# A minibinder for an Agaricomycetes CoA-binding protein

## The starting design

The target was a CoA-binding domain-containing protein from Agaricomycetes: MQQAIKKTFLSSPAFAVVGASKDQSKWGTKVLQWYKARDYKVTPVHPVEPELEGIPAVKTLADLPNPSQTSVSVITPAPITLKLLQQAKELNVPALWLQPGTFDNDVTSFIETSGLKDRVIYGGHQCILVEGDGIRSNL

The starting design was a minibinder of 79 residues: EDEELEILAMAMFAVQILADARDSDDEESRRFTRRALRKYYRYYRRRVGGPSNGDSEKAKELRDLLAEAFSQLAKFSEQ

The binder had three helices, and the model could not settle on how it sat against the target. All structures here were computed, so every effect on binding is a prediction, not a measurement.

Each variant was built from and compared with the parent sequence, meaning the best design up to that point. Substitutions always refer to the binder.

## Helices 1 and 2

The first variant combined Q16→E and I17→L in helix 1 with S29→I in helix 2, and by the model it was less likely to bind. It added a negative charge, reshaped one aliphatic side chain and introduced another. With no dependable placement before or after, contacts could not explain the result.

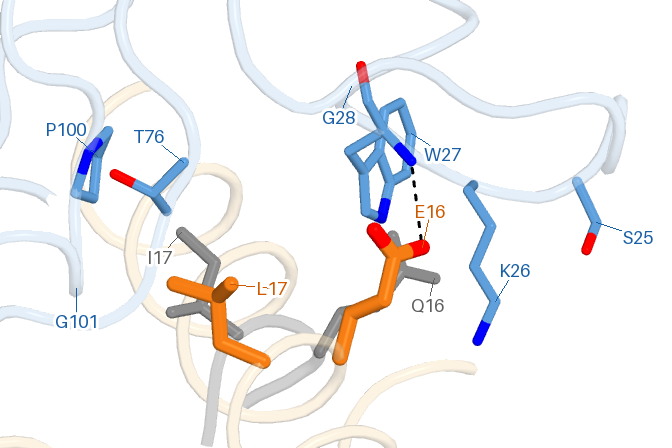
Binder substitutions Q16→E and I17→L with target K26, W27 and G101, showing old side chains in gray, new ones in orange and target residues in blue. These views use one predicted model apiece and draw its polar contacts as dashes; a bond that most other predictions lack is treated as absent in the text.

F13→G in helix 1, together with Y43→H in helix 2, also lowered the predicted chance of binding. Glycine removes the aromatic ring and tends to loosen a helix, a possible cost, though the complex remained too uncertain to say.

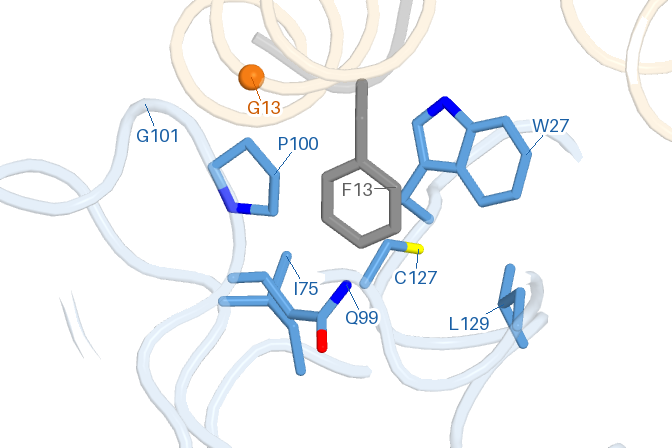
Binder F13→G with target W27, I75, P100 and L129.

M10→T and D20→Y, both in helix 1, made binding less likely in the model. A flexible hydrophobic side chain became short and polar, and an acid became aromatic, without giving the binder a definite place on the target.

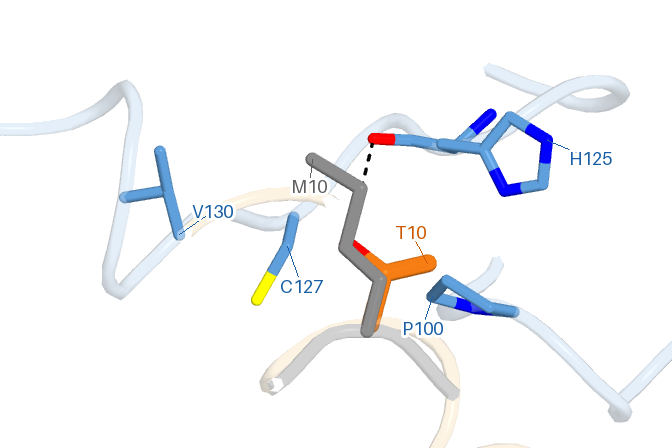
Binder M10→T with target P100, H125, C127 and V130.

With E6→W in helix 1 and Y43→N in helix 2, the modeled odds of binding fell. One helix gained a ring and the other lost one, and the arrangement stayed unresolved.

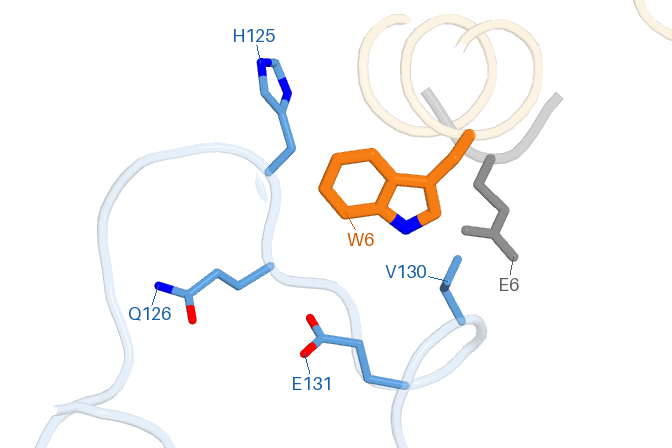
Binder E6→W with target H125, V130 and E131.

## The middle of helix 1 and the neighboring helix

E6→D and I17→F gave a variant predicted to be less likely to bind. The pair shortened an acid and enlarged a hydrophobic side chain in helix 1, but there were no trustworthy contacts to compare.

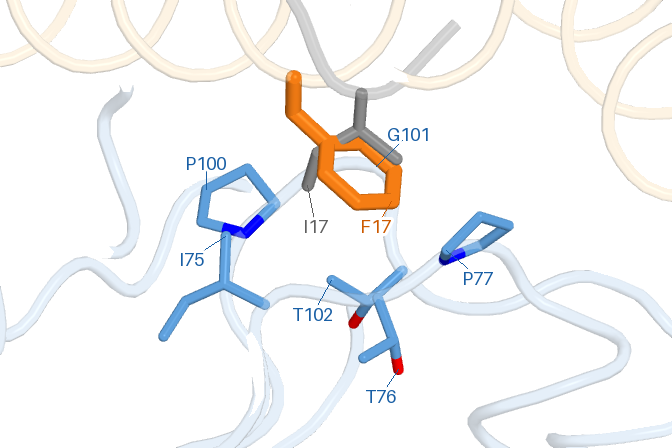
Binder I17→F with target I75, P77 and G101.

A14→S and I17→L, joined by V48→L in helix 2, likewise reduced the computed likelihood of binding. These modest changes, an added hydroxyl and two aliphatic swaps, left the binder's position in doubt.

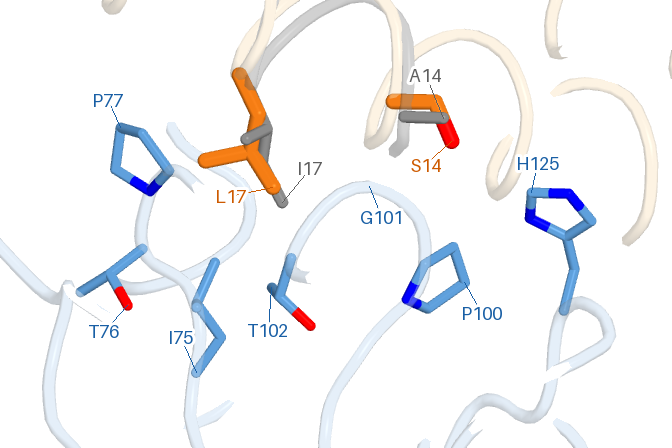
Binder A14→S and I17→L with target I75, P77, G101 and H125.

For M10→F, I17→V and F32→M, the model again judged binding less likely. In effect, a ring moved from helix 2 to helix 1 while position 17 shrank, and no reliable interface emerged.

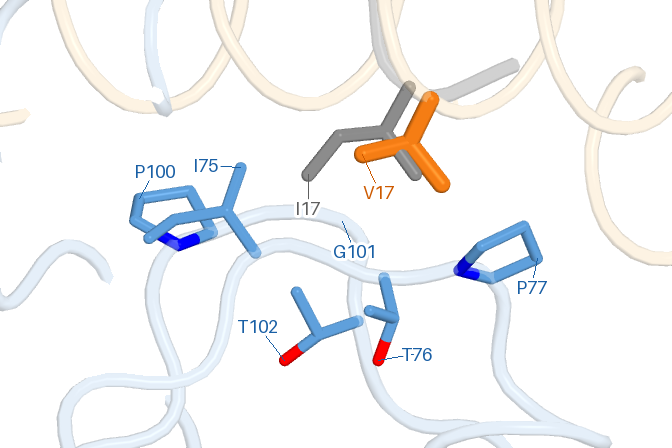
Binder I17→V with target I75, P77 and G101.

F13→M, A21→K and E28→R lowered the predicted odds of binding. Each helix gained a basic side chain, but the uncertain placement offered no way to weigh the added charge against the lost ring.

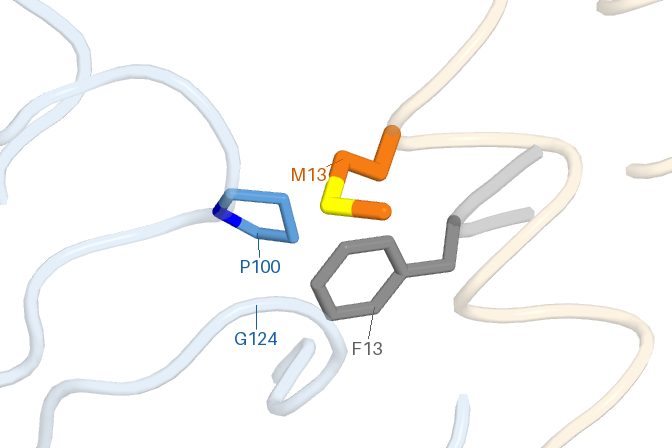
Binder F13→M with target P100 and G124, the old binder overlaid on the new pose.

Combining F13→M with E28→Y and F32→I in helix 2 also left the binder less likely to bind, by the model. It still had no settled orientation, and the substitution shared with the previous variant could not be singled out as the cause.

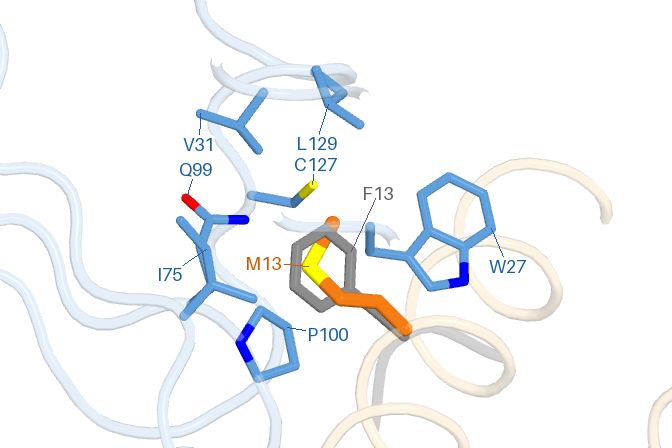
Binder F13→M with target W27, V31, I75 and L129.

A14→S and Q16→E, with R38→A in helix 2, made the design far more likely to bind in the model. The complex now had a well-defined arrangement. Binder S14 hydrogen-bonded to the backbone of target G101, while binder E16 lay against target K26 and W27 and hydrogen-bonded to the W27 backbone. Binder A38 made no lasting contact.

A small hydroxyl suits a close approach to exposed backbone, and a carboxylate can accept a backbone hydrogen bond while benefiting from a nearby lysine. Yet A14→S and Q16→E had each appeared in a losing variant, so the gain may have needed both, or an indirect effect of R38→A. This variant became the parent sequence.

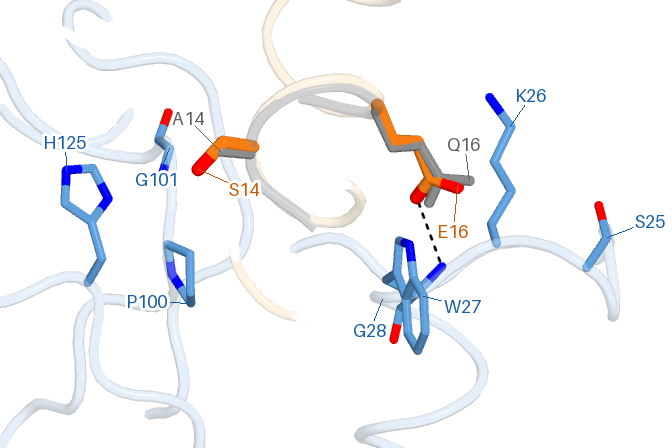
Binder A14→S and Q16→E with target K26, W27 and G101.

## The faces toward target W27, P100 and H125

A9→I, M10→P and F32→S raised the predicted likelihood of binding. Binder A9 had only grazed target W27, whereas isoleucine rested against both W27 and L129. Proline kept the methionine's contact with target P100 and added H125, C127 and V130. In helix 2, serine gave up the phenylalanine's contacts with target P77, A78 and P79 and merely brushed D104.

Elsewhere, binder I7, M12 and F13 gained contacts with target H125, W27 and L129, respectively. Closer seating of helix 1 on this largely nonpolar surface may have outweighed the loss in helix 2, even though proline usually strains a helix. All three substitutions were carried forward.

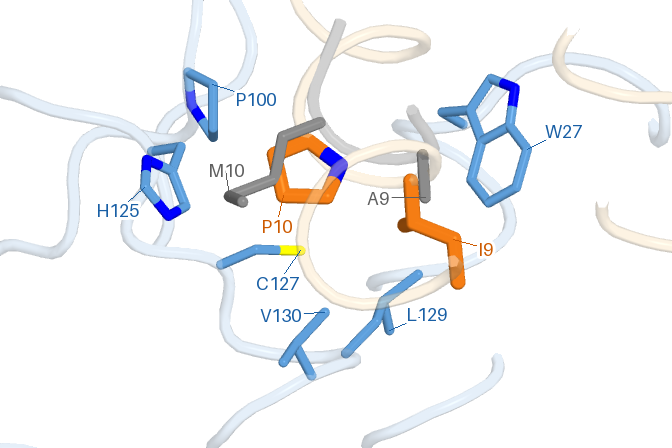
Binder A9→I and M10→P with target W27, P100, H125, L129 and V130.

I17→L, Y40→E and Y43→F made binding less likely, according to the model. Leucine retained target I75, P77 and G101 and also reached T76 and T102. Binder Y40 had leaned on target G101 and hydrogen-bonded to the F103 backbone; glutamate bonded to target H125 instead. Phenylalanine at position 43 still met target H125 but lost the tyrosine's hydrogen bonds to it and its contact with G124.

Binder I7, S14 and A21 also lost their links to target H125, G101 and P77, respectively. The missing hydrogen bonds plausibly cost more than leucine's wider reach returned, and the parent sequence stayed.

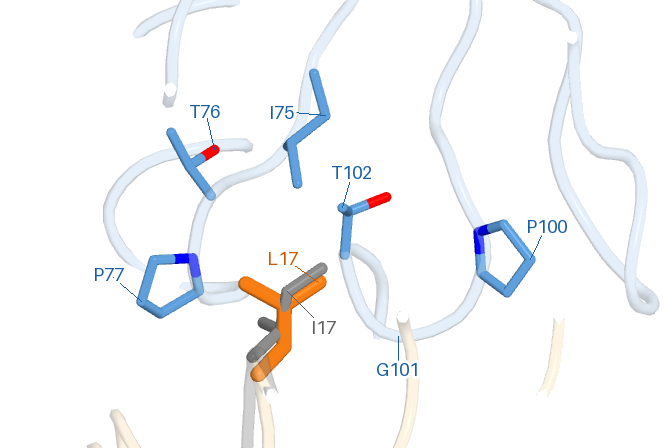
Binder I17→L with target I75, T76, P77, G101 and T102.

With I9→A, F13→L and E16→Q, the design was far less likely to bind in the model. Alanine kept target W27 but no longer reached L129. Binder F13 had sat among target W27, V31, I75, Q99, P100, C127 and L129, of which the smaller leucine retained only W27 and Q99. Glutamine hydrogen-bonded to the backbone of target S25 and W27 and still touched K26, but carried no charge.

Binder R35 gained a salt bridge with target D104, while binder I7 and P10 left target H125 and binder K39 lost its hydrogen bond to target N105. An underfilled pocket at position 13 was a likely contributor, though it was not tested alone.

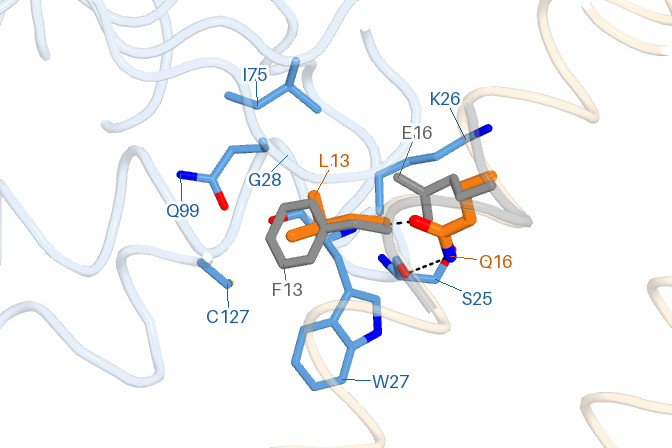
Binder F13→L and E16→Q with target K26, W27, I75 and Q99.

The predicted chance of binding dropped sharply with I7→L and E16→Y. Leucine failed to hold the isoleucine's contact with target H125. Tyrosine lay against target W27 but lost both K26 and the backbone hydrogen bond. Although binder L62 now met target W27, binder Y40 lost target G101 and F103, and binder Y43 lost target G124, suggesting that the whole binder had shifted.

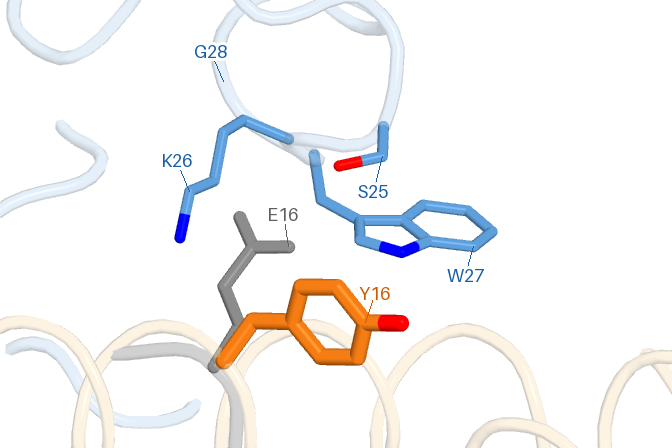
Binder E16→Y with target S25, K26, W27 and G28.

F13→M and L62→R made binding far less likely by the model, which could no longer place the binder reliably. Methionine lacks the broad, rigid ring that had filled the target pocket. Binder L62, in helix 3, had only skimmed target W27, but a charge there might have disturbed the binder's own packing. Either could have been responsible.

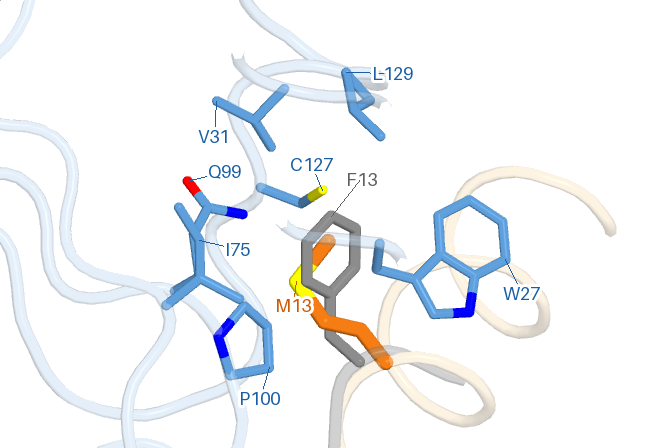
Binder F13→M with target W27, V31, I75, P100 and L129.

Under F13→W, S29→F and Y40→L, the modeled likelihood of binding fell steeply, and again the defined interface vanished. Tryptophan may have been too large for the pocket. Phenylalanine added bulk where serine had just brushed target P79, and leucine had no hydroxyl to offer the target F103 backbone.

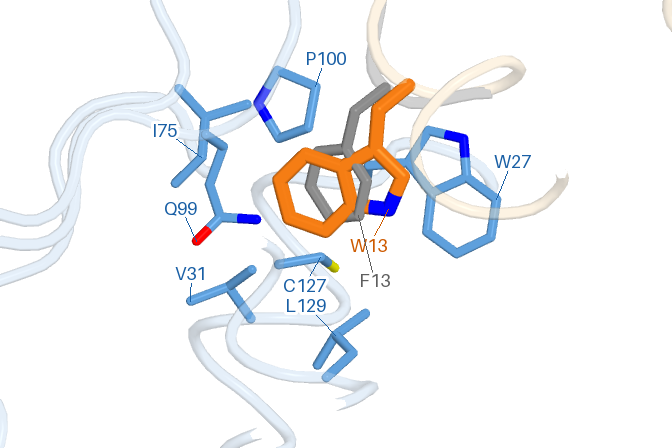
Binder F13→W with target W27, V31, I75, Q99 and C127.

## The interface rim and outlying positions

E6→R, E16→R and Y40→W produced a design far less likely to bind, by the model. Position 6 touched target V130 with either side chain. Arginine at position 16 kept target W27 but lost K26 and the backbone hydrogen bond, perhaps because it placed a positive charge near the lysine. Tryptophan at position 40 kept none of the tyrosine's contacts. New contacts from binder D20 to target K26 and binder L62 to target W27 did not compensate.

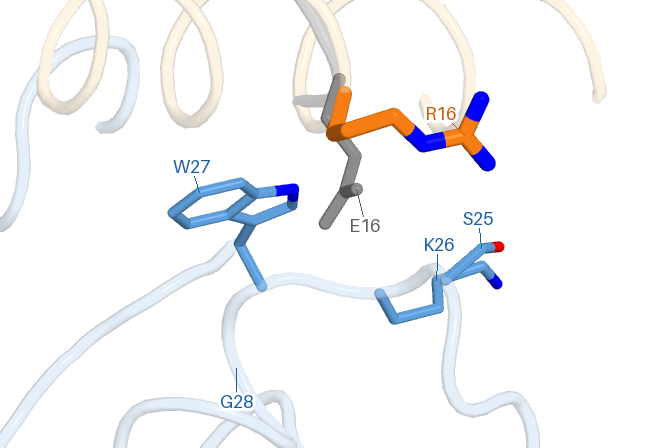
Binder E16→R with target S25, K26, W27 and G28.

E1→M at the N-terminus and S71→R in helix 3 made the design more likely to bind in the model. The glutamate had no persistent partner, while methionine settled against target V130, plausibly extending the hydrophobic interface. Position 71 made no regular contact before or after, although an indirect contribution could not be excluded. Both substitutions entered the parent sequence.

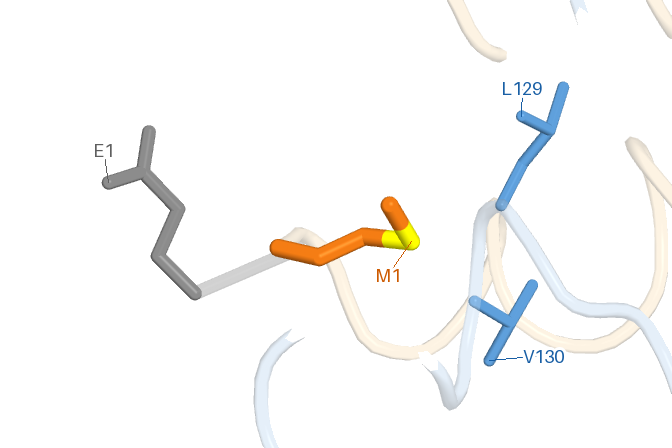
Binder E1→M with target L129 and V130.

I17→L, with G49→R in a loop and F70→L in helix 3, left binding far less likely by prediction. Leucine kept target P77 and G101 but traded I75 for T76 and T102. Binder I7, A21 and Y40 lost their packing against target H125, P77 and G101, respectively.

The I7 and A21 losses had also accompanied I17→L in the Y40→E variant, hinting that leucine nudged helix 1 out of position. Positions 49 and 70 had no sustained target contact, so any effect of theirs probably came through the binder's fold.

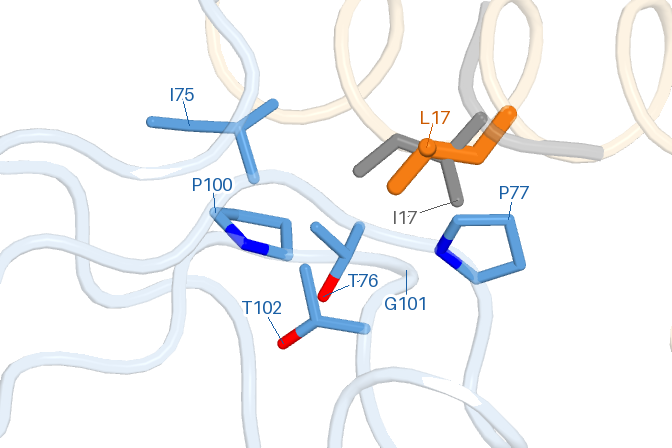
Binder I17→L with target I75, T76, P77 and T102.

## The interface as a whole

The best design carried E1→M, A9→I, M10→P, A14→S, Q16→E, F32→S, R38→A and S71→R: MDEELEILIPAMFSVEILADARDSDDEESRRSTRRALAKYYRYYRRRVGGPSNGDSEKAKELRDLLAEAFRQLAKFSEQ

By the model, it was far more likely to bind than the starting design, and it had a well-defined interface formed mainly by helices 1 and 2.

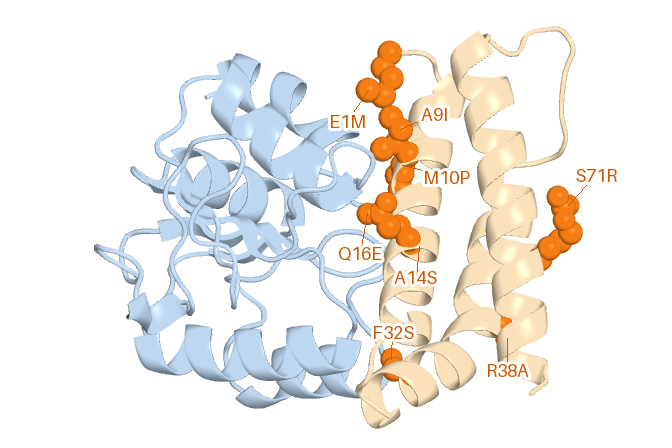
The final complex, with the target in pale blue, the binder in pale orange and side chains that differ from the start as orange spheres.

Because substitutions always came in groups, preferences at single positions remain inferences. The predictions favored a hydrophobic center, with binder F13 in the target pocket lined by W27, V31, I75, P100 and L129. Around it, they favored nonpolar side chains: binder I9 and M12 on target W27, binder I17 and A21 on target P77, binder I7 and P10 on target H125, and binder M1 on target V130.

At the edges, they favored well-placed polar groups. Binder S14 bonded to the target G101 backbone, acidic binder E16 and D20 flanked target K26, and binder K39 bonded to target N105. Binder Y40 and Y43 combined ring packing with hydrogen bonds to the target F103 backbone and H125, respectively, while small binder S32 fitted beside target P79.

The predictions weighed against replacing binder F13 with anything tried, whether smaller, more flexible or larger, and against leucine at position 17, losing the acid at position 16, or giving up the tyrosines at positions 40 and 43.